# Reshaping an antibody against a Clostridium ASCH domain

The target was an ASCH domain-containing protein from Clostridium: MEHYMTLFEKPFNLIKSREKIIEVRLNDKKRQLIRIGDLITFYKFPEKEEILTVKVLDKYVFEDFEQLYSNFDFSLFGCEEYTMKRMIDETYAIYTSEQEKVYGALGIKICLI

The starting binder was an antibody Fv: VH: QVQLKESGPGLVAPSQSLSITCTVSGFSLSSSFVHWVRQPPGKGLEWLGIIPPNGVADYDSALMSRLSISKDNSKSQVFLKMNSLQSTDTAMYYCASEGRSLGIIFAYWGQGTLVTVSA VL: DVLMTQTPLSLPVSLGDQASISCRSSQILQYYFSEPYVEWYLQKPGQSPKLLIYKVSNRHSGVPDRFSGSGSGTDFTLKISGVEAEDLGVYYCFQASLDDYTFGGGTQLEIK

Predicted structure:
Amino acid sequence: MEHYMTLFEKPFNLIKSREKIIEVRLNDKKRQLIRIGDLITFYKFPEKEEILTVKVLDKYVFEDFEQLYSNFDFSLFGCEEYTMKRMIDETYAIYTSEQEKVYGALGIKICLI
Amino acid sequence: QVQLKESGPGLVAPSQSLSITCTVSGFSLSSSFVHWVRQPPGKGLEWLGIIPPNGVADYDSALMSRLSISKDNSKSQVFLKMNSLQSTDTAMYYCASEGRSLGIIFAYWGQGTLVTVSA
Amino acid sequence: DVLMTQTPLSLPVSLGDQASISCRSSQILQYYFSEPYVEWYLQKPGQSPKLLIYKVSNRHSGVPDRFSGSGSGTDFTLKISGVEAEDLGVYYCFQASLDDYTFGGGTQLEIK
Repeated sequence: MEHYMTLFEKPFNLIKSREKIIEVRLNDKKRQLIRIGDLITFYKFPEKEEILTVKVLDKYVFEDFEQLYSNFDFSLFGCEEYTMKRMIDETYAIYTSEQEKVYGALGIKICLI
Repeated sequence: QVQLKESGPGLVAPSQSLSITCTVSGFSLSSSFVHWVRQPPGKGLEWLGIIPPNGVADYDSALMSRLSISKDNSKSQVFLKMNSLQSTDTAMYYCASEGRSLGIIFAYWGQGTLVTVSA
Repeated sequence: DVLMTQTPLSLPVSLGDQASISCRSSQILQYYFSEPYVEWYLQKPGQSPKLLIYKVSNRHSGVPDRFSGSGSGTDFTLKISGVEAEDLGVYYCFQASLDDYTFGGGTQLEIK
């Protein structure tokens, strides 16, 4: 199965350079359809002129983003020198705590192809 | 000159399926993003879904179990299918394309096609 | 999903008045280093929507300079200075944020 998703420039470039191995999203209805072995095509937001295609190697579901980030070395997110506070602050610039409570957090382990 | 035109069935019975075709000209579907938007009579605009250049569509989360968007690049056509129709699916249905150089999401719109779901 | 709450729902004006339409998002729309993809559309009766403003404040080609957009964070505004009869219709705000696309509920601009 194939999925369409977008990425902001920084995480896009980090996946392109293979520095980011785990992509982080809400575990919303659409993300729950992603299965191990699926393909994701990422378009670089906002121009969507560059793409990356990845294979899903694993999925990790947690109640919230703090639990997700606590279970992995931050280098896997491309955030090697981040503190937990910075990880959470940047996550909440994209998602709300209410969305987090409703859906939980999803880590998607990927391999660039 | 970019143009989009929707063609649909007009009247459809409840519980049946809707199929609408968007025929485009003036740009290539193989490099373009096309959206579907609907508007129930007297109500607001409602985004339905997008089909990107690679053909892997995405949908509104509340409707995604009933929607399918596909395309045929060689025929310059985008297709919307919706299953299990109800009277609340009565709406004007639009296709629209992105304005890529300026980052405009709905740069070009079709005229729309009215679909009425009635017993 | 990102919600866009548009107010007022109906805005009666006299010709020549200033009109102001507000749109509030359920979350902050400012990502990284670019303006958010907040757009404003006008839909006249029997017509498809037409773009007025993109990326918060940029007027689309051919849009009169009496239209202006502004805002940041969760609060975005469309202003019309000196409303003309051709400006009557329904205004929609819209946002695109990653994989999430949302219209506001609409504001009908009408004559008192």

Binder residues are marked HC or LC for heavy or light chain and numbered sequentially along each chain, not by an antibody scheme. Unmarked residues belong to the target.

The site combined strands carrying Tyr4, Thr6, Arg25 and Tyr43, loops carrying Phe8, Phe45 and Lys48, and helices carrying Lys30, Arg31 and Ile94. Nothing was measured: every structure and outcome here was computed. Each trial altered the best design so far, called the reference.

## The CDR3 loops and their neighbours

Trial 1 swapped HC Phe33 to Leu, HC Ile50 to Phe and LC Leu98 to Val, and the binder ended up far weaker in prediction. In the reference, HC Phe33 in CDR1 lay against Tyr43 and Lys48, HC Ile50 in CDR2 against Tyr4, and LC Leu98 in CDR3 against Leu7 and Phe8. The variant could not be placed reliably. Resizing these hydrophobic side chains may have spoiled the fit, but none could be blamed alone.

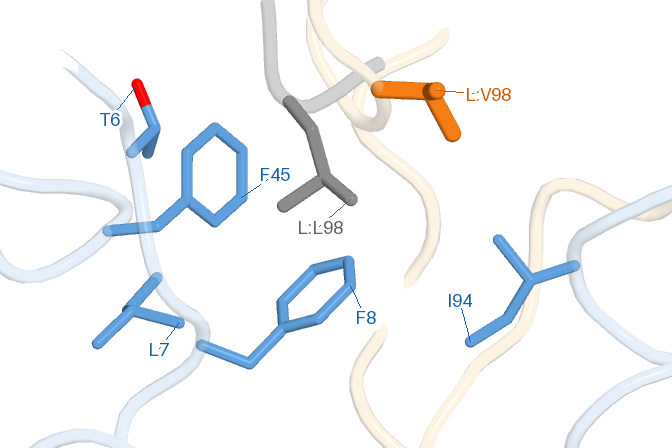
LC Leu98 to Val beside Thr6, Leu7, Phe8 and Phe45, with the old side chain gray, the new one orange and target residues blue. Each close-up shows one of several predicted models, with close polar atoms joined by dashes; the text counts only contacts that most of the models share.

Trial 2 paired HC Arg100 to Lys in CDR3 with LC Phe33 to Leu in CDR1, and was predicted to roughly match the reference. Neither position held a steady contact before or after. Elsewhere, LC Leu98 slipped off Leu7 and LC Tyr101 lost its hydrogen bond to Lys48, at little apparent net cost. The starting design stayed.

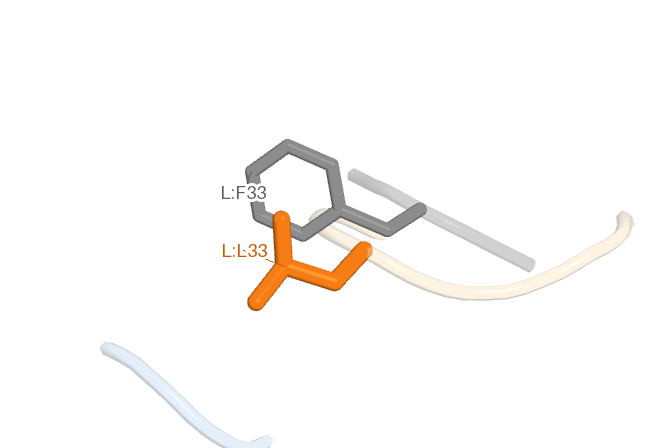
LC Phe33 to Leu, with no target residue near enough to draw.

With HC Gly103 to Leu, HC Ile105 to Pro and LC Leu98 to Ile in trial 3, predicted binding went up sharply. All three sat in CDR3 loops. HC Leu103 reached Pro46 and Glu47, where glycine had offered no side chain. LC Ile98 kept Leu7 and Phe8, added packing against Thr6 and Phe45, and hydrogen-bonded to Thr6 through its backbone. HC position 105 had no lasting contact either way.

Next door, LC Asp99 traded its hold on Met5 and Thr6 for a hydrogen bond to Tyr95. Broader nonpolar coverage plausibly drove the gain, and all three replacements entered the reference.

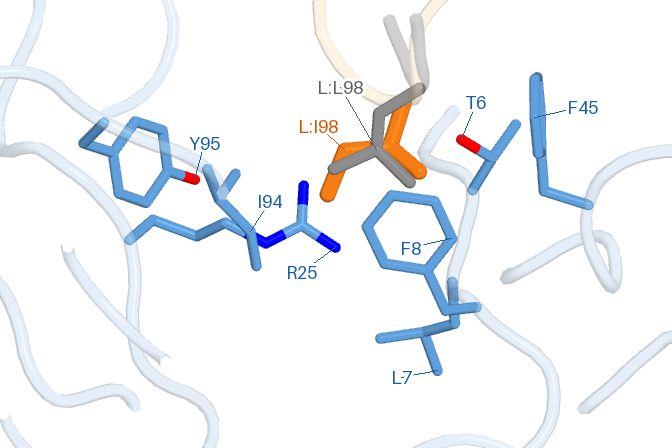
LC Leu98 to Ile among target residues including Thr6, Leu7, Phe8 and Phe45.

Given HC Phe33 to Leu, HC Ala57 to Leu, LC Tyr32 to Phe and LC Ile98 to Leu in trial 4, the binder was expected to bind far worse. No dependable complex emerged. HC Ala57 in CDR2 had only grazed Tyr4, while LC Tyr32 in CDR1 had leaned on Glu90. Removing the ring beside Tyr43 and undoing the well-connected isoleucine were plausible causes, though neither was isolated.

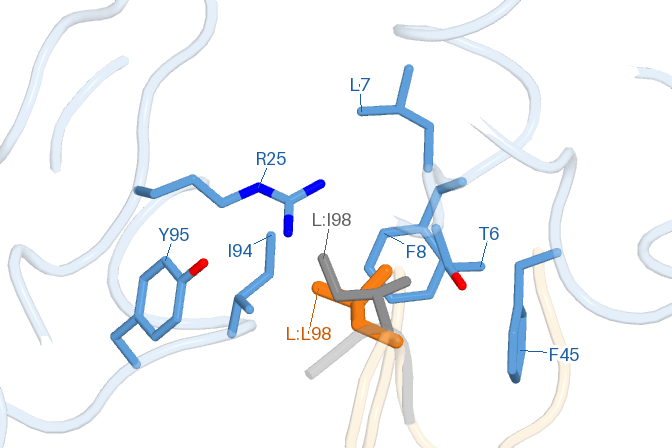
LC Ile98 to Leu, shown with Thr6, Leu7, Phe8, Phe45 and Ile94.

## Heavy CDR2 at Tyr4, light CDR1 at Phe8

In trial 5, HC Pro52 to Ala with LC Ser97 to Thr was predicted to reduce affinity relative to the reference. Alanine still met Tyr4 and Tyr43, as proline had. LC Thr97 in CDR3 brushed Thr6 and Phe45, where serine had brushed only Phe45. HC Phe33 and HC Val56 picked up Tyr4, while the framework residue HC Met64 left Lys29. These small shifts did not clearly explain the decline.

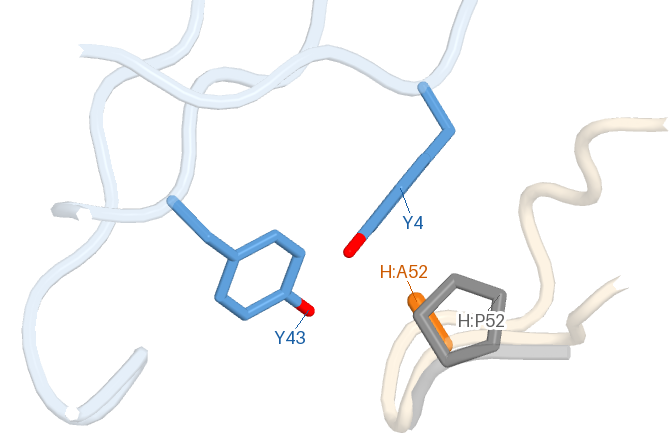
HC Pro52 to Ala next to Tyr4 and Tyr43.

Trial 6 combined LC Tyr31 to Ala, LC Phe33 to Leu, LC Ser97 to Thr and LC Asp100 to Ser, which in the model left the antibody better at binding. LC Ala31 kept the tyrosine's contact with Phe8 and added Ala93 and Ile94. LC Leu33 settled against Phe8 and Phe45, whereas phenylalanine had merely skimmed Lys10. In CDR3, LC Thr97 touched the target lightly and LC position 100 stayed unengaged.

LC Asp99 released Tyr95 and recovered its hydrogen bonding to Thr6, which LC Ile98 gave up. Smaller side chains may have let CDR1 sit closer. Context seemed to matter, since the same leucine had found no partner in trial 2. All four replacements were carried forward.

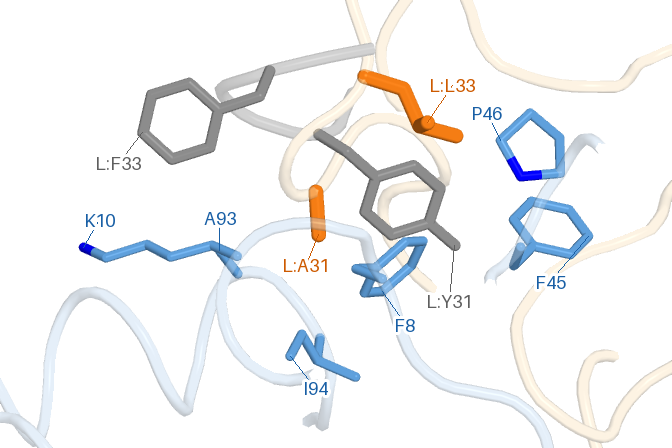
LC Tyr31 to Ala and LC Phe33 to Leu near Phe8, Phe45, Ala93 and Ile94.

Swapping HC Ser30 to Thr, HC Pro52 to Ala, HC Ala57 to Thr and HC Gly99 to Asn in trial 7 gave a weaker predicted binder. HC positions 30 and 99, in CDR1 and CDR3, remained without stable contacts, and the two CDR2 positions kept their partners. HC Val56 exchanged His3 for Tyr4 and Thr41, and LC Asp99 lost part of its bonding to Thr6. HC Ala52 had now featured in two setbacks, suggesting that proline's rigidity helped shape the loop.

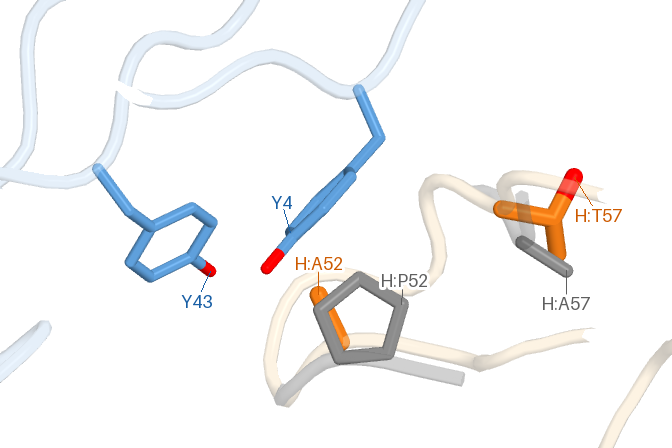
HC Pro52 to Ala and HC Ala57 to Thr, with Tyr4 and Tyr43.

Trial 8's set, HC Asn54 to Leu, LC Tyr32 to Ser and LC Ile98 to Ser, was computed to fall far short of the reference. HC Asn54 had hydrogen-bonded to Thr41 and Tyr43, which leucine's side chain could not do. LC Tyr32 had covered Phe8, Lys10 and Pro11 and bonded to Glu90, but serine scarcely reached Phe8. LC Ser98 gained hydrogen bonds to Thr6 while losing Leu7 and Phe45. The new polar bonds apparently could not repay the combined losses.

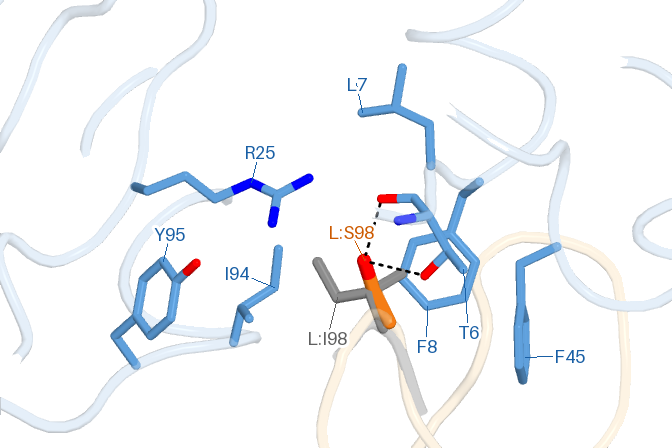
LC Ile98 to Ser beside Thr6, Leu7, Phe8 and Phe45.

With HC Asp58 to Phe and LC Ala31 to Trp in trial 9, modelled binding dropped steeply. HC Phe58 still lay against Tyr4 and Lys30 but could not make the aspartate's salt bridge, and Lys30 paired with LC Asp1 instead. LC Trp31 kept Phe8 but lost Ala93 and Ile94. LC Leu33 also came away from Phe8 and Phe45, and LC Tyr101 lost its bond to Lys48. Both the missing charge and a crowded light CDR1 could have contributed.

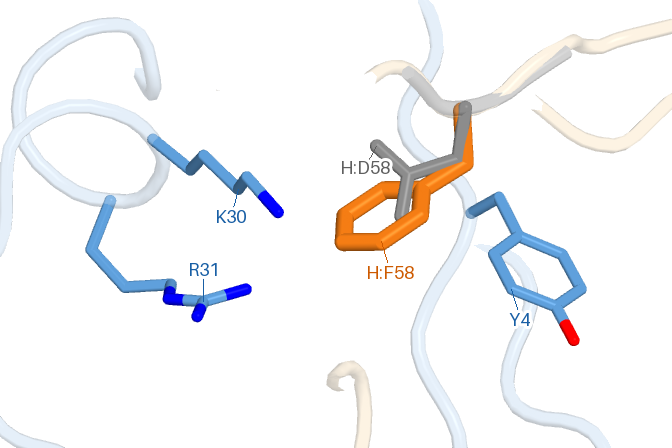
HC Asp58 to Phe near Tyr4, Lys30 and Arg31.

Given LC Leu33 to Pro and LC Thr97 to Ser in trial 10, the antibody was expected to bind worse. Proline gave up the leucine's packing against Phe8 and Phe45, while LC position 97 remained marginal. LC Ala31 and LC Tyr32 lost Phe8 too, as LC Gln30 took it up and bonded to the backbone of Ala93. Proline's restricted backbone probably rearranged the loop. The trial 6 design remained the reference.

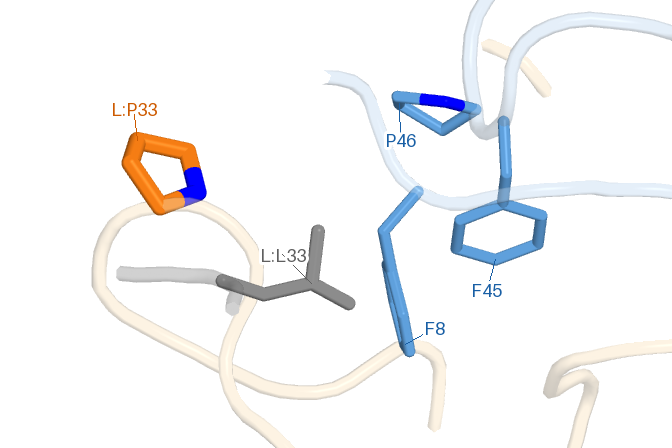
LC Leu33 to Pro, shown with Phe8, Phe45 and Pro46.

## Polar contacts around Lys48 and Thr6

In trial 11, HC Ile50 to Phe, LC Tyr32 to Asn and LC Tyr101 to Phe were predicted to reduce affinity greatly. The variant's position on the target was uncertain, leaving only the old contacts as clues. LC Tyr101 in CDR3 had hydrogen-bonded to Tyr4 and Lys48, and phenylalanine lacked the hydroxyl for that job. Asparagine removed a ring beside Phe8, and HC Phe50 may have crowded Tyr4.

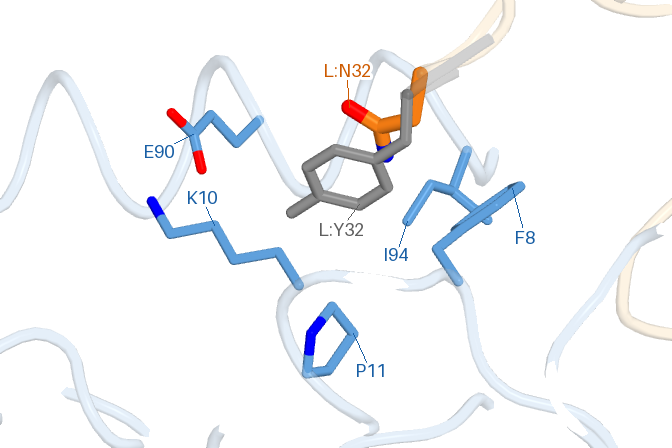
LC Tyr32 to Asn among Phe8, Lys10, Pro11, Glu90 and Ile94.

Trial 12 brought HC Phe33 to Asp, HC Leu103 to His, LC Gln27 to Phe and LC Ala96 to Met, leaving the modelled antibody far worse at binding. HC Asp33 lost Tyr43 and formed a salt bridge with Lys48, but the bridge from HC Glu98 vanished, so the lysine had simply changed partners. HC His103 bonded to Glu47 and let go of Pro46.

In CDR1, LC Phe27 rested on Thr96 and Gln99, replacing hydrogen bonds to Gln99 and the Ile94 backbone. In CDR3, LC Met96 met Phe45 more fully than alanine had. Every replacement made contact, yet the new interactions seemed worth less than the old.

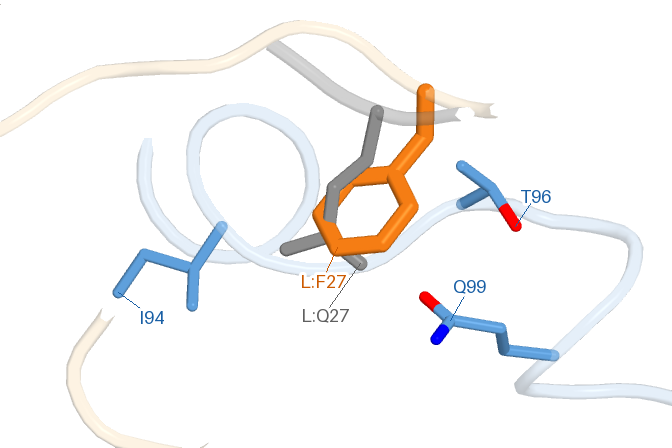
LC Gln27 to Phe beside Ile94, Thr96 and Gln99.

Trial 13 swapped HC Glu98 to Gln and LC Asp99 to Glu, both in CDR3 loops, and the predicted binder ended up far weaker. No trustworthy arrangement was found. Glutamine removed the charge that had paired with Lys48. LC Asp99 had lain against Met5, hydrogen-bonded to Thr6 and formed salt bridges with Arg25 and Arg31. Glutamate kept that charge, but its extra length may not have fitted so tight a network. Either replacement could have been responsible.

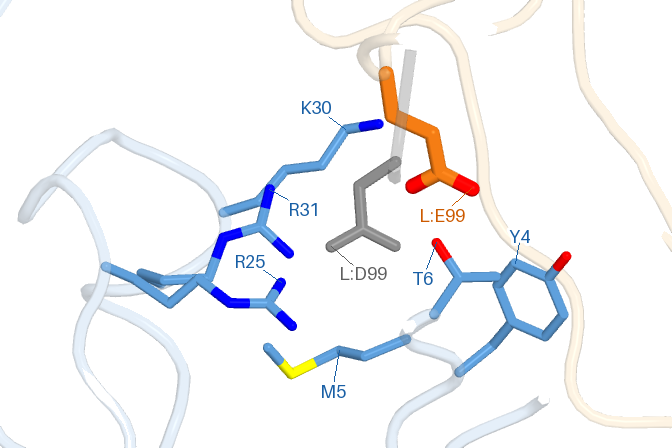
LC Asp99 to Glu, overlaid on the earlier design's pose, near Met5, Thr6, Arg25 and Arg31.

## The aromatic patches at Phe8 and Tyr43

Trial 14's set, HC Phe33 to Val, HC Tyr59 to Val, LC Tyr32 to Ile and LC Ile98 to Met, was predicted to underperform the reference by a wide margin. Its binding geometry was unresolved. It removed the rings facing Tyr43 and Phe8 and put a flexible chain where branched isoleucine had met Leu7 and Phe45. HC Tyr59 in CDR2 had bonded to Lys30 through its backbone, so its side chain's role was less clear.

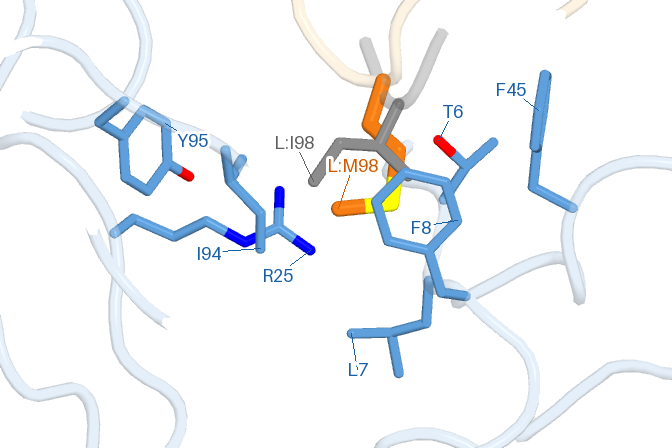
LC Ile98 to Met, overlaid on the earlier design's pose, with Thr6, Leu7, Phe8 and Phe45.

With LC Tyr32 to Phe and LC Pro36 to Ala in trial 15, computed binding went up. LC Phe32 gave up Lys10, Pro11 and the hydrogen bond to Glu90, and lay against Phe8, Glu90, Ala93 and Ile94, while LC Ala31 left Phe8. Without its hydroxyl, the ring may have better suited this largely nonpolar patch. Its appearance in trial 4 had come with different companions and a different CDR1. LC position 36 made no steady contact either way, though removing proline might have relaxed that loop. Both replacements joined the reference.

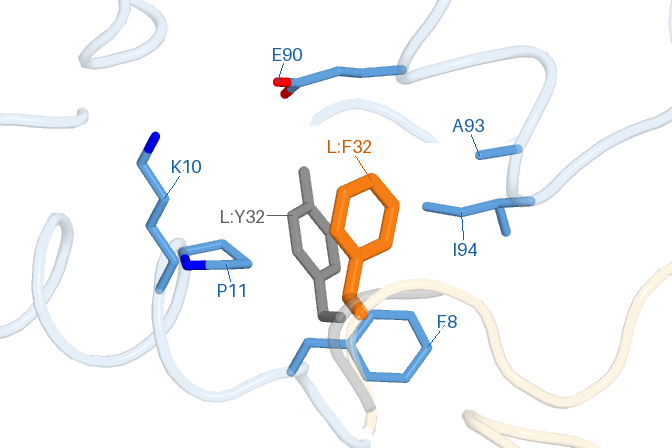
LC Tyr32 to Phe among Phe8, Lys10, Pro11, Glu90, Ala93 and Ile94.

Given HC Phe33 to Trp and HC Val56 to Ala in trial 16, the binder was expected to bind far worse. Tryptophan kept Tyr43 and Lys48. HC Val56 in CDR2 had rested on Glu2 and His3, whereas alanine only skimmed Glu2 and Tyr4. Lost strand packing or an oversized ring could have hurt, but the contacts did not readily explain so large a drop.

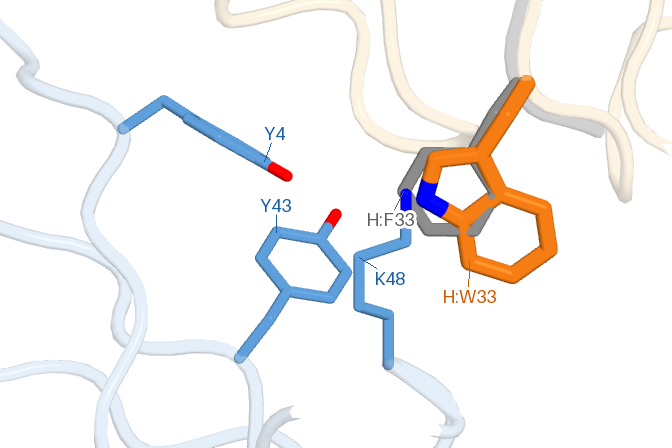
HC Phe33 to Trp next to Tyr4, Tyr43 and Lys48.

## The whole interface

The best design came from trial 15: VH: QVQLKESGPGLVAPSQSLSITCTVSGFSLSSSFVHWVRQPPGKGLEWLGIIPPNGVADYDSALMSRLSISKDNSKSQVFLKMNSLQSTDTAMYYCASEGRSLLIPFAYWGQGTLVTVSA VL: DVLMTQTPLSLPVSLGDQASISCRSSQILQAFLSEAYVEWYLQKPGQSPKLLIYKVSNRHSGVPDRFSGSGSGTDFTLKISGVEAEDLGVYYCFQATIDSYTFGGGTQLEIK

It carried HC Gly103 to Leu, HC Ile105 to Pro, LC Tyr31 to Ala, LC Tyr32 to Phe, LC Phe33 to Leu, LC Pro36 to Ala, LC Ser97 to Thr, LC Leu98 to Ile and LC Asp100 to Ser. Its interface was modelled with confidence, and it was predicted to bind far better than the start.

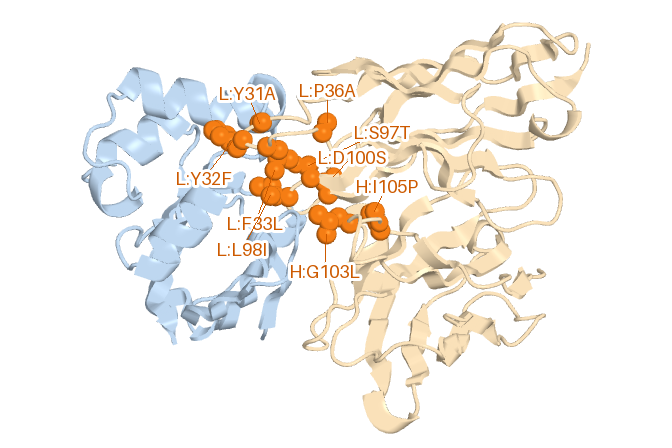
The whole final complex, with the target pale blue, the binder pale orange and side chains that differ from the start as orange spheres.

Around Phe8, Phe45 and Ile94, the predictions favored close nonpolar packing: small LC Ala31, aromatic LC Phe32, and aliphatic LC Leu33 and LC Ile98, with HC Leu103 extending the cover to Pro46. Along the strands bearing Tyr4 and Tyr43, they favored keeping hydrophobic HC Phe33, HC Ile50, HC Pro52 and HC Val56.

They also favored acids facing the target's basic residues: HC Asp58 at Lys30, HC Glu98 at Lys48, and LC Asp99 at Arg25 and Arg31. HC Asn54, LC Gln27 and LC Tyr101 supplied hydrogen bonds alongside them.

Because replacements always came in groups, the warnings for individual positions remained inferences. The predictions disfavored designs that resized HC Phe33 or HC Ile50, put tryptophan at LC position 31 or proline at LC position 33, removed the ring at LC position 32, replaced LC Ile98, or disturbed the acids in those salt bridges.